Client: My target is a Ferritin/DPS domain-containing protein from a Chitinophagaceae bacterium: MKTTLQLSQLLADIQVAYTNLRGFHWNIKGREFYVLHSKFEDIYNDLNEKADEIAERILMLGETPAHNYSEYLKISKIKETGVISDGDKALGLILDYYQSFMNQEKEILKSAAENEDEVTIALMTDYLKEQEKFVWMLKAFMSK

My starting minibinder is: HNYERRELEAKIERLEEALELLERMLERPREELEEAEAEGDEEDEEEIEELEEEIEELEEAIRVIEKRLEKLRARAQ

The predicted pose of the binder on its target:
């Protein structure tokens, strides 16, 4: 099913982004340390919750979600990072991740609508609403 | 009886929320497309093409949702 393949791609990307964000959280340095250290943790906690929701939706659609790190790395379009301590670099990567998530979520929403899958539509709508606001605020924070 | 009607109303509500979101999401790329077209340099040509694709994809999703919503609303009457 096209929708479950798309959800599996999003799941893999979220899982790699989650681990990258844990690295950002651990290694962040600089004047914005206290704000970014906390913000990165908030972000990866949210990604962890969404990973569970997506995996459960895949199960409800009759497929089995991937759970192995090796499979996530093989599927994901997001690359692992080295040590990143620069806040601006970490934030730029996070912006790229969320723009990719939103693009995928719009595609999933379209496929779900074509398949009369209103539950998946609702899930993607909720993600897009939240992530659109997040991206706006992230761009505002990154603005000079 | 009651569950079936509530389920139909919930589906309609979900589709209405998705439609509202997608229509709002068209605002930014449409504004950016107007700005890029007004400037017209080489870098903007690639940006214009990407924006046009984004707009087309959103408009397609809207049409699919509108067709589904029309069907569900007819059942609710």
């Amino acid at each position: 099913m096209k929708t479950t393949l798309q959800l599996s791609q999003l799941l893999a990307d979220i899982q790699v982004a989650y681990t990258n964000l844990r690295g950002f959280h651990w290694n962040i340095k600089g004047r914005e340390f206290y704000v970014l250290h906390s913000k990165f943790e908030d972000i990866y906690n949210d990604l962890n919750e969404k990973a569970d929701e997506i995996a459960e939706r895949i199960l409800m659609l009759g497929e089995t979600p991937a759970h192995n790190y090796s499979e996530y790395l093989k599927i994901s379009k997001i690359k692992e990072t080295g040590v990143i301590s620069d806040g601006d670099k970490a934030l730029g990567l996070i912006l790229d991740y969320y723009q990719s998530f939103m693009n995928q979520e719009k595609e999933i929403l379209k496929s779900a609508a074509e398949n009369e899958d209103e539950v998946t539509i609702a899930l993607m709508t909720d993600y897009l609403k939240e992530q659109e606001k997040f991206v706006w605020m992230l761009k505002a924070f990154m603005s000079k | 009886h009651n569950y079936e009607r509530r389920e139909l109303e919930a589906k309609i509500e979900r589709l209405e929320e998705a439609l509202e979101l997608l229509e709002r999401m068209l605002e930014r790329p449409r504004e950016e497309l107007e700005e890029a077209e007004a400037e017209g340099d080489e870098e903007d040509e690639e940006e214009i093409e990407e924006l046009e694709e984004e707009i087309e994809e959103l408009e397609e999703a809207i049409r699919v949702i509108e067709k589904r919503l029309e069907k569900l609303r007819a059942r609710a009457q």

Consultant: Every structure and outcome here is computed, with no experiment to confirm it.

Client: Does the binder substitution V64A help or hurt?

Consultant: It is predicted to help greatly. V64, on the binder's second helix, lies against target A113 and E114, while alanine meets K110. Binder L15, L22 and I65 also gain contact with target I121, L109 and A113, respectively. The smaller side chain probably lets the helices settle together. This candidate becomes the reference, the design we build on and compare against.

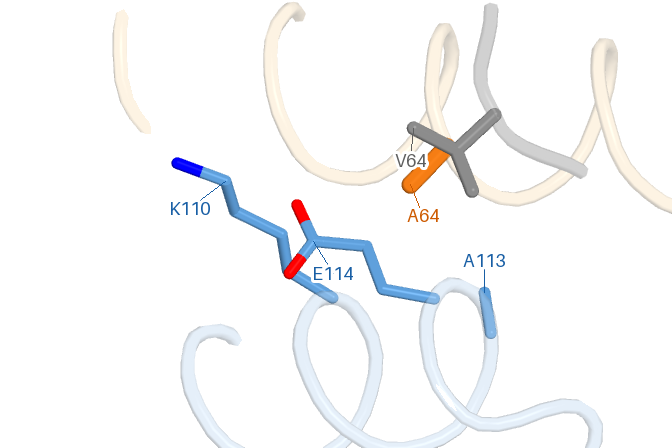
V64A near target K110, A113 and E114, with the old side chain gray, the new one orange and target residues blue. Throughout, dashed lines are the polar contacts of just the one model drawn; only those that persist from model to model count as bonds in the text.

Client: Does I65L, next door, reduce binding?

Consultant: No, predicted binding holds. Both isomers rest against target A113 and I121, so this nonpolar spot seems to accept either shape. The reference keeps I65.

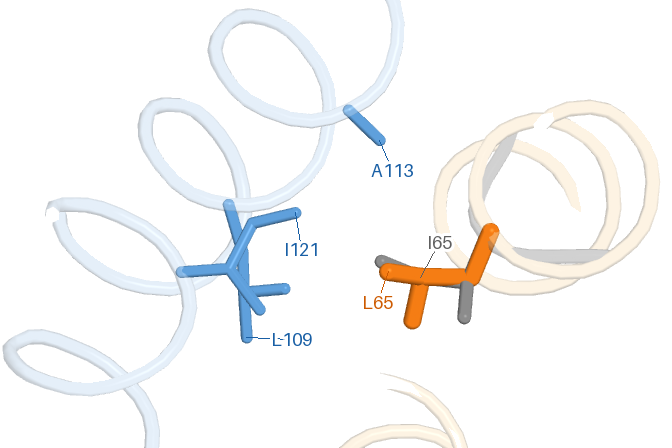
I65L near target L109, A113 and I121.

Client: Is L15R with L58F expected to enhance or reduce affinity?

Consultant: It is expected to reduce it sharply, and no reliable bound arrangement emerges. In the reference, L15 on the first helix touches target E118 and I121, and L58 on the second touches K106. A charge beside I121 or a bulky ring beside K106 could disrupt the fit, but I can't separate the two. Neither is kept.

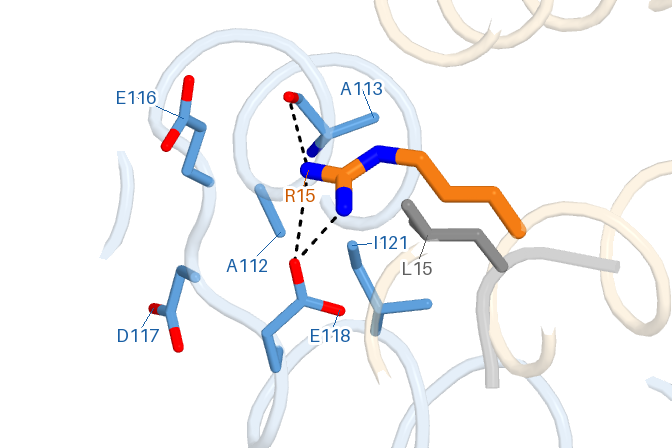
L15R near target A112, A113, E116, D117, E118 and I121.

Client: Do A64D and I65K together help or hurt?

Consultant: They hurt badly in the prediction, which leaves the binder's placement uncertain. A64 had been against target K110, and I65 against A113 and I121. Burying charges where nonpolar side chains sat is probably costly, though either substitution could be responsible. The reference stands.

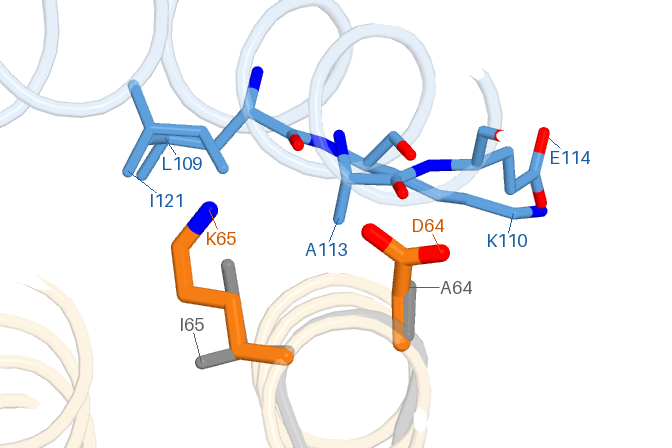
A64D and I65K laid onto the reference's pose, near target L109, K110, A113, E114 and I121.

Client: Does R68H weaken binding?

Consultant: No, modelled binding is about the same. R68, on the second helix, forms salt bridges with target E116, in a loop, and E118. Histidine touches both and hydrogen-bonds to E118, which may compensate, while other contacts shuffle. We keep R68.

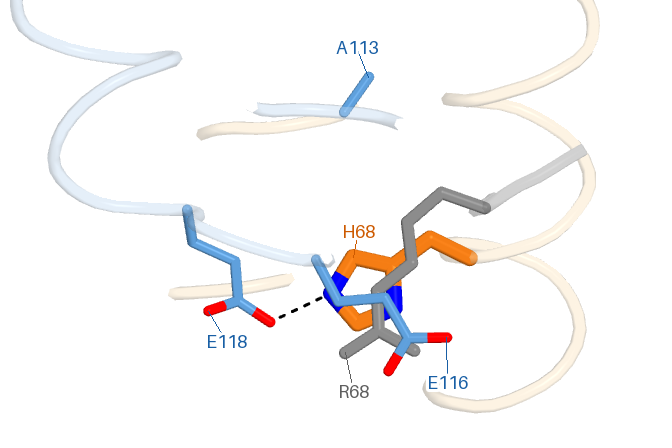
R68H near target A113, E116 and E118.

Client: Should I expect L15M with E54Q to raise or lower affinity?

Consultant: Expect it to be lower. Methionine retains L15's contacts with target E118 and I121. E54, on the second helix, only grazes target K106, and glutamine makes no lasting contact. Binder I65 also leaves target A113. Lost attraction to the lysine or methionine's flexibility might explain it, and both substitutions are dropped.

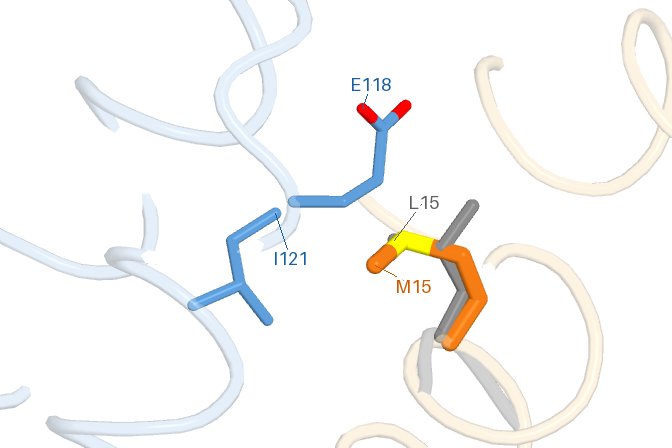
L15M near target E118 and I121.

Client: Does pairing R14V with A61V help or hurt?

Consultant: The pair is predicted to help a great deal. On the first helix, V14 keeps arginine's contacts with target E118 and A122 and adds I121. On the second, A61 only brushed target K106 and K110, whereas valine sits against L109 and K110. Binder L58 and E60 lose packing, but E57 is no longer near the like-charged target E107. Better coverage of the hydrophobic surface is a plausible cause, with the credit shared. This is the new reference.

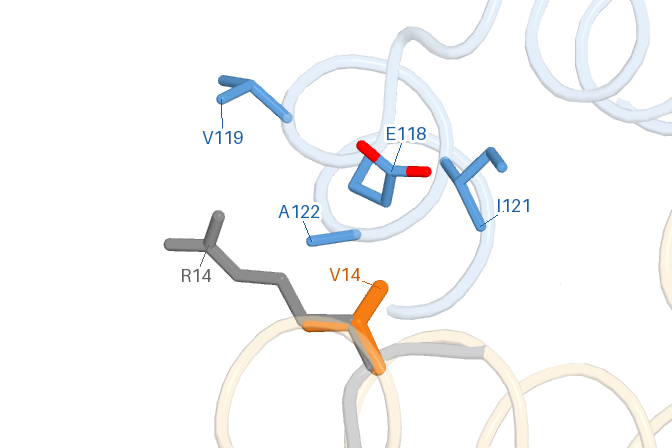
R14V near target E118, V119, I121 and A122.

Client: Do M25R and L58Q reduce binding?

Consultant: Yes, they reduce predicted binding. M25, on the first helix, lightly touches target M102, K106, L128 and E132. Arginine forms a salt bridge with E132 but also brings positive charge near K106. Q58, like leucine, just skims K106, and binder A64 loses target K110. Repulsion or lost hydrophobic character may outweigh the new bridge. Neither is carried forward.

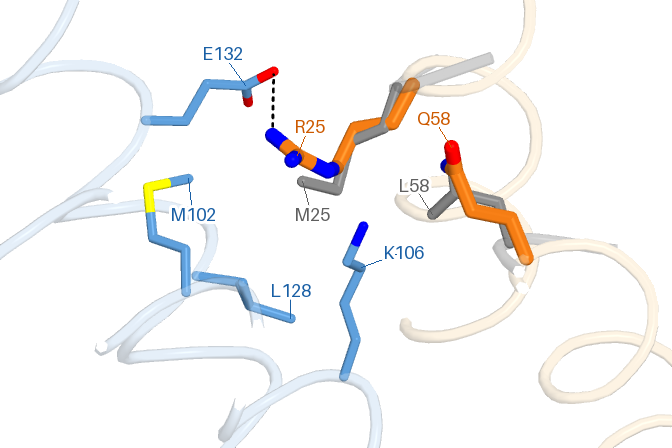
M25R and L58Q near target M102, K106, L128 and E132.

Client: Is L21E expected to enhance or reduce affinity?

Consultant: It is expected to reduce it. L21, on the first helix, covers target T125, L128 and K129. Glutamate gains a salt bridge with K129 but gives up L128, and binder V14 loses target I121. I infer that this patch suits a nonpolar side chain better than a charged one. L21 stays.

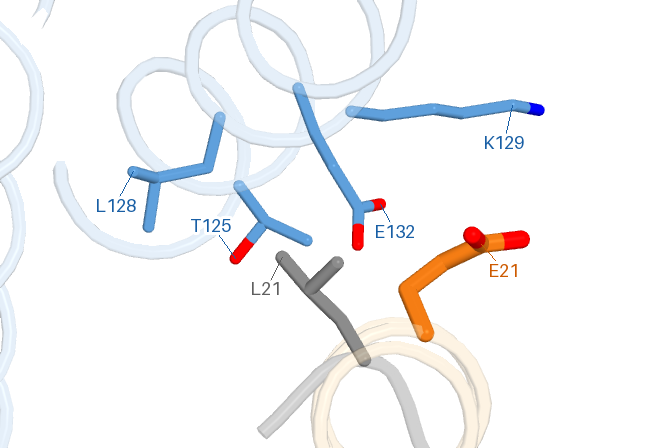
L21E near target T125, L128, K129 and E132.

Client: And its neighbor, L22Q: help or hurt?

Consultant: It hurts, according to the prediction. Leucine rests on target L109, while glutamine makes only glancing contact with K106, L109 and L128. Binder L15 also loses target E118 and I121, despite some gains elsewhere. A polar amide is probably a poor partner for those leucines, so we keep L22.

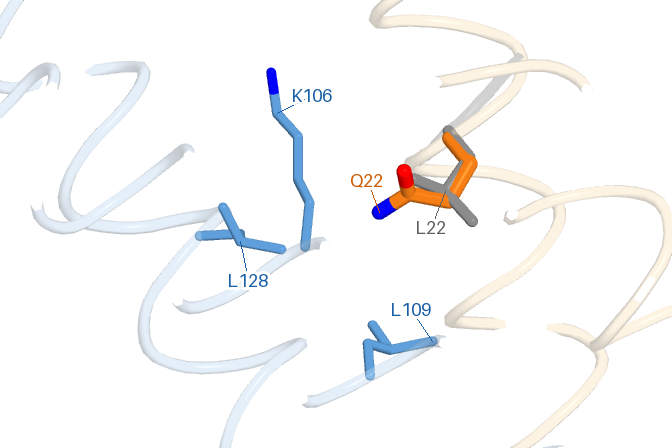
L22Q near target K106, L109 and L128.

Client: Does R63E cost any binding?

Consultant: No, computed binding holds. Neither side chain at this second-helix position makes sustained contact with the target, which likely explains why reversing the charge matters so little. The reference is unchanged.

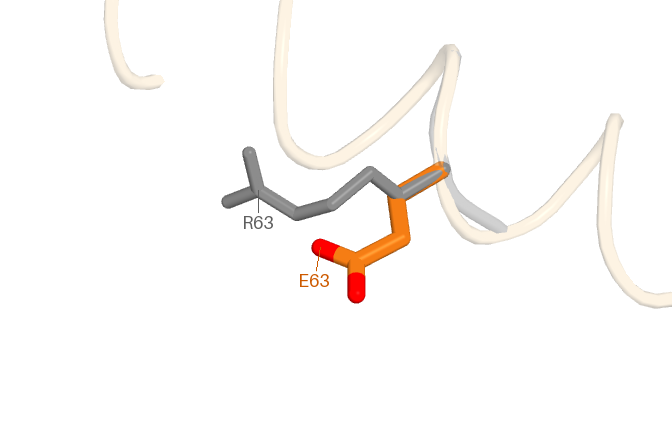
R63E, with no target residue close enough to be drawn.

Client: Are E17A and L21Y together likely to enhance or reduce affinity?

Consultant: They are expected to reduce it greatly. E17, on the first helix, forms a salt bridge with target K129, though it lies near the negative D126. Alanine has no steady contact. Tyrosine keeps L21's contacts with target L128 and K129, leaves T125, and hydrogen-bonds to E132 and the L128 backbone. Meanwhile, binder R24 loses its bridge to E132. The new hydrogen bonds apparently don't repay these losses, but I can't apportion the blame. Both are discarded.

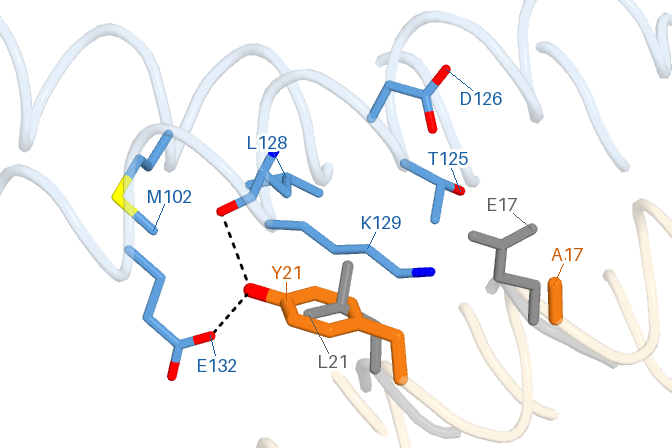
E17A and L21Y near target M102, T125, D126, L128, K129 and E132.

Client: Do I65V and L72V, both on the second helix, help or hurt?

Consultant: They are predicted to help. I65 by now only grazes target A113, and valine lightly touches both L109 and A113. Position 72 skims target E118 before and after. Binder L58 regains target K106, while L15 loses I121 and L22 loses L109. These contacts don't clearly explain the gain, but this candidate becomes the reference.

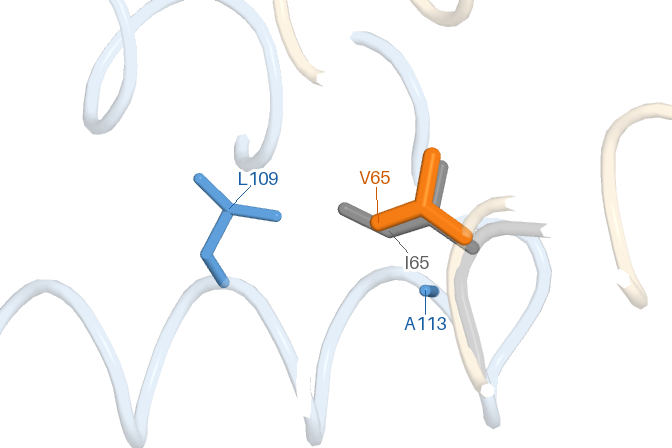
I65V near target L109 and A113.

Client: Does L21V with R24E reduce binding?

Consultant: No, predicted binding holds. V21 retains target T125 and K129 but not L128. On the same helix, R24's salt bridge with target E132 gives way to faint contact. Binder M25 now lies against L128 and E132, perhaps making up the difference. That bridge seems dispensable in this combination, but the reference stays as it is.

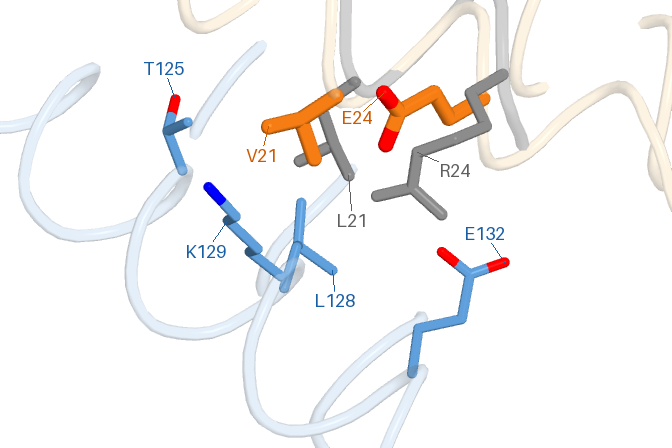
L21V and R24E near target T125, L128, K129 and E132.

Client: Is A18L expected to strengthen or weaken affinity?

Consultant: It is expected to weaken it. A18, on the first helix, sits just within reach of target I121 and T125. Leucine presses against both and L109, but binder V14, E17 and L21 lose packing with target E118, K129 and T125, respectively. The extra bulk may prop the helices apart. A18 stays.

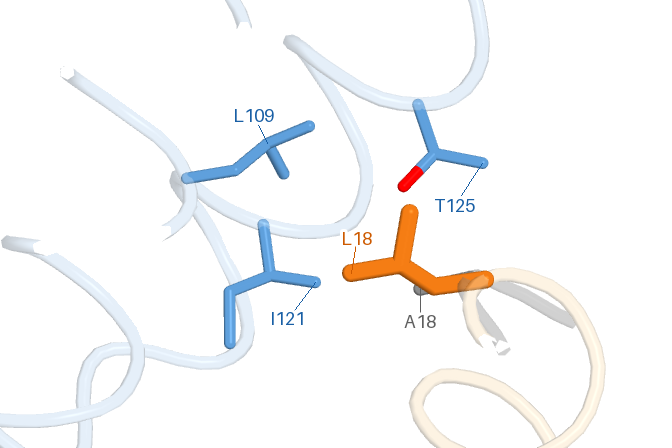
A18L near target L109, I121 and T125.

Client: Do A64K and R68V help or hurt?

Consultant: The prediction is that they hurt severely. A64 only brushes target K110, A113 and E114, whereas lysine lies against K110 and forms a salt bridge with E114. V68 touches target A113 and E116 but forfeits arginine's bridges to E116 and E118. Binder K71 picks up a bridge to E116, yet L15 loses target E118 and V61 loses K106 and L109. Crowding at 64, the missing polar partner at 68, or both could be responsible. Neither is kept.

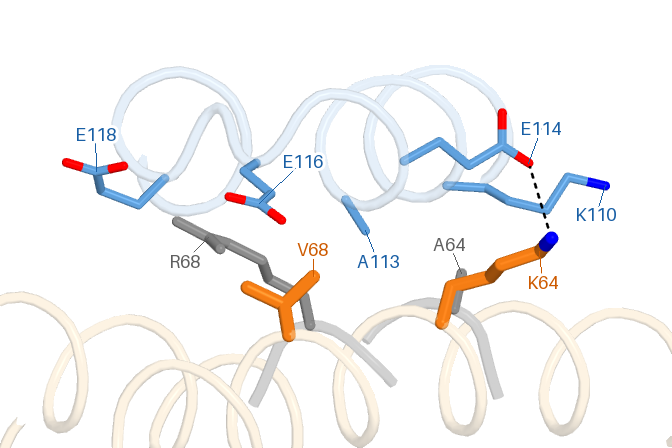
A64K and R68V near target K110, A113, E114, E116 and E118.

Client: Which design comes out best overall?

Consultant: The one carrying R14V, A61V, V64A, I65V and L72V, predicted to bind far better than the start, with a confidently modelled interface: HNYERRELEAKIEVLEEALELLERMLERPREELEEAEAEGDEEDEEEIEELEEEIEELEEVIRAVEKRLEKVRARAQ

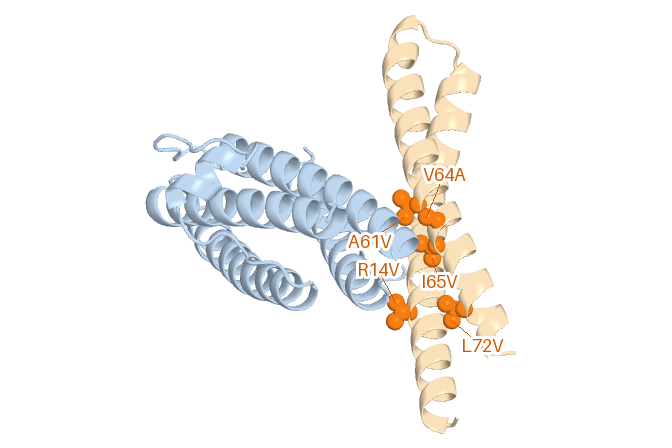
The whole final complex, with the target pale blue, the binder pale orange and side chains that differ from the start as orange spheres.

Client: So what does this target want from a binder?

Consultant: The predictions favor a closely fitting nonpolar core. Binder V14 covers target E118, I121 and A122, with L15 also against E118. L21 covers T125, L128 and K129, V61 meets K106, L109 and K110, and L58 adds contact with K106. Positions 18 and 64 do best as alanine, 22 prefers leucine to glutamine, and 65 accepts valine, isoleucine or leucine.

Around that core, the favored design matches the target's charges: binder E17 with K129, R24 with E132, E60 with K110, and R68 with E116 and E118. There is some latitude, since histidine serves at 68 and R24 can go when paired with L21V.

The predictions argue against extra bulk at 18 or 64 and against charged or polar replacements in the core, although the evidence at 15, 25, 58 and 65 comes from paired substitutions. A new salt bridge or hydrogen bond is not enough when the surrounding packing suffers.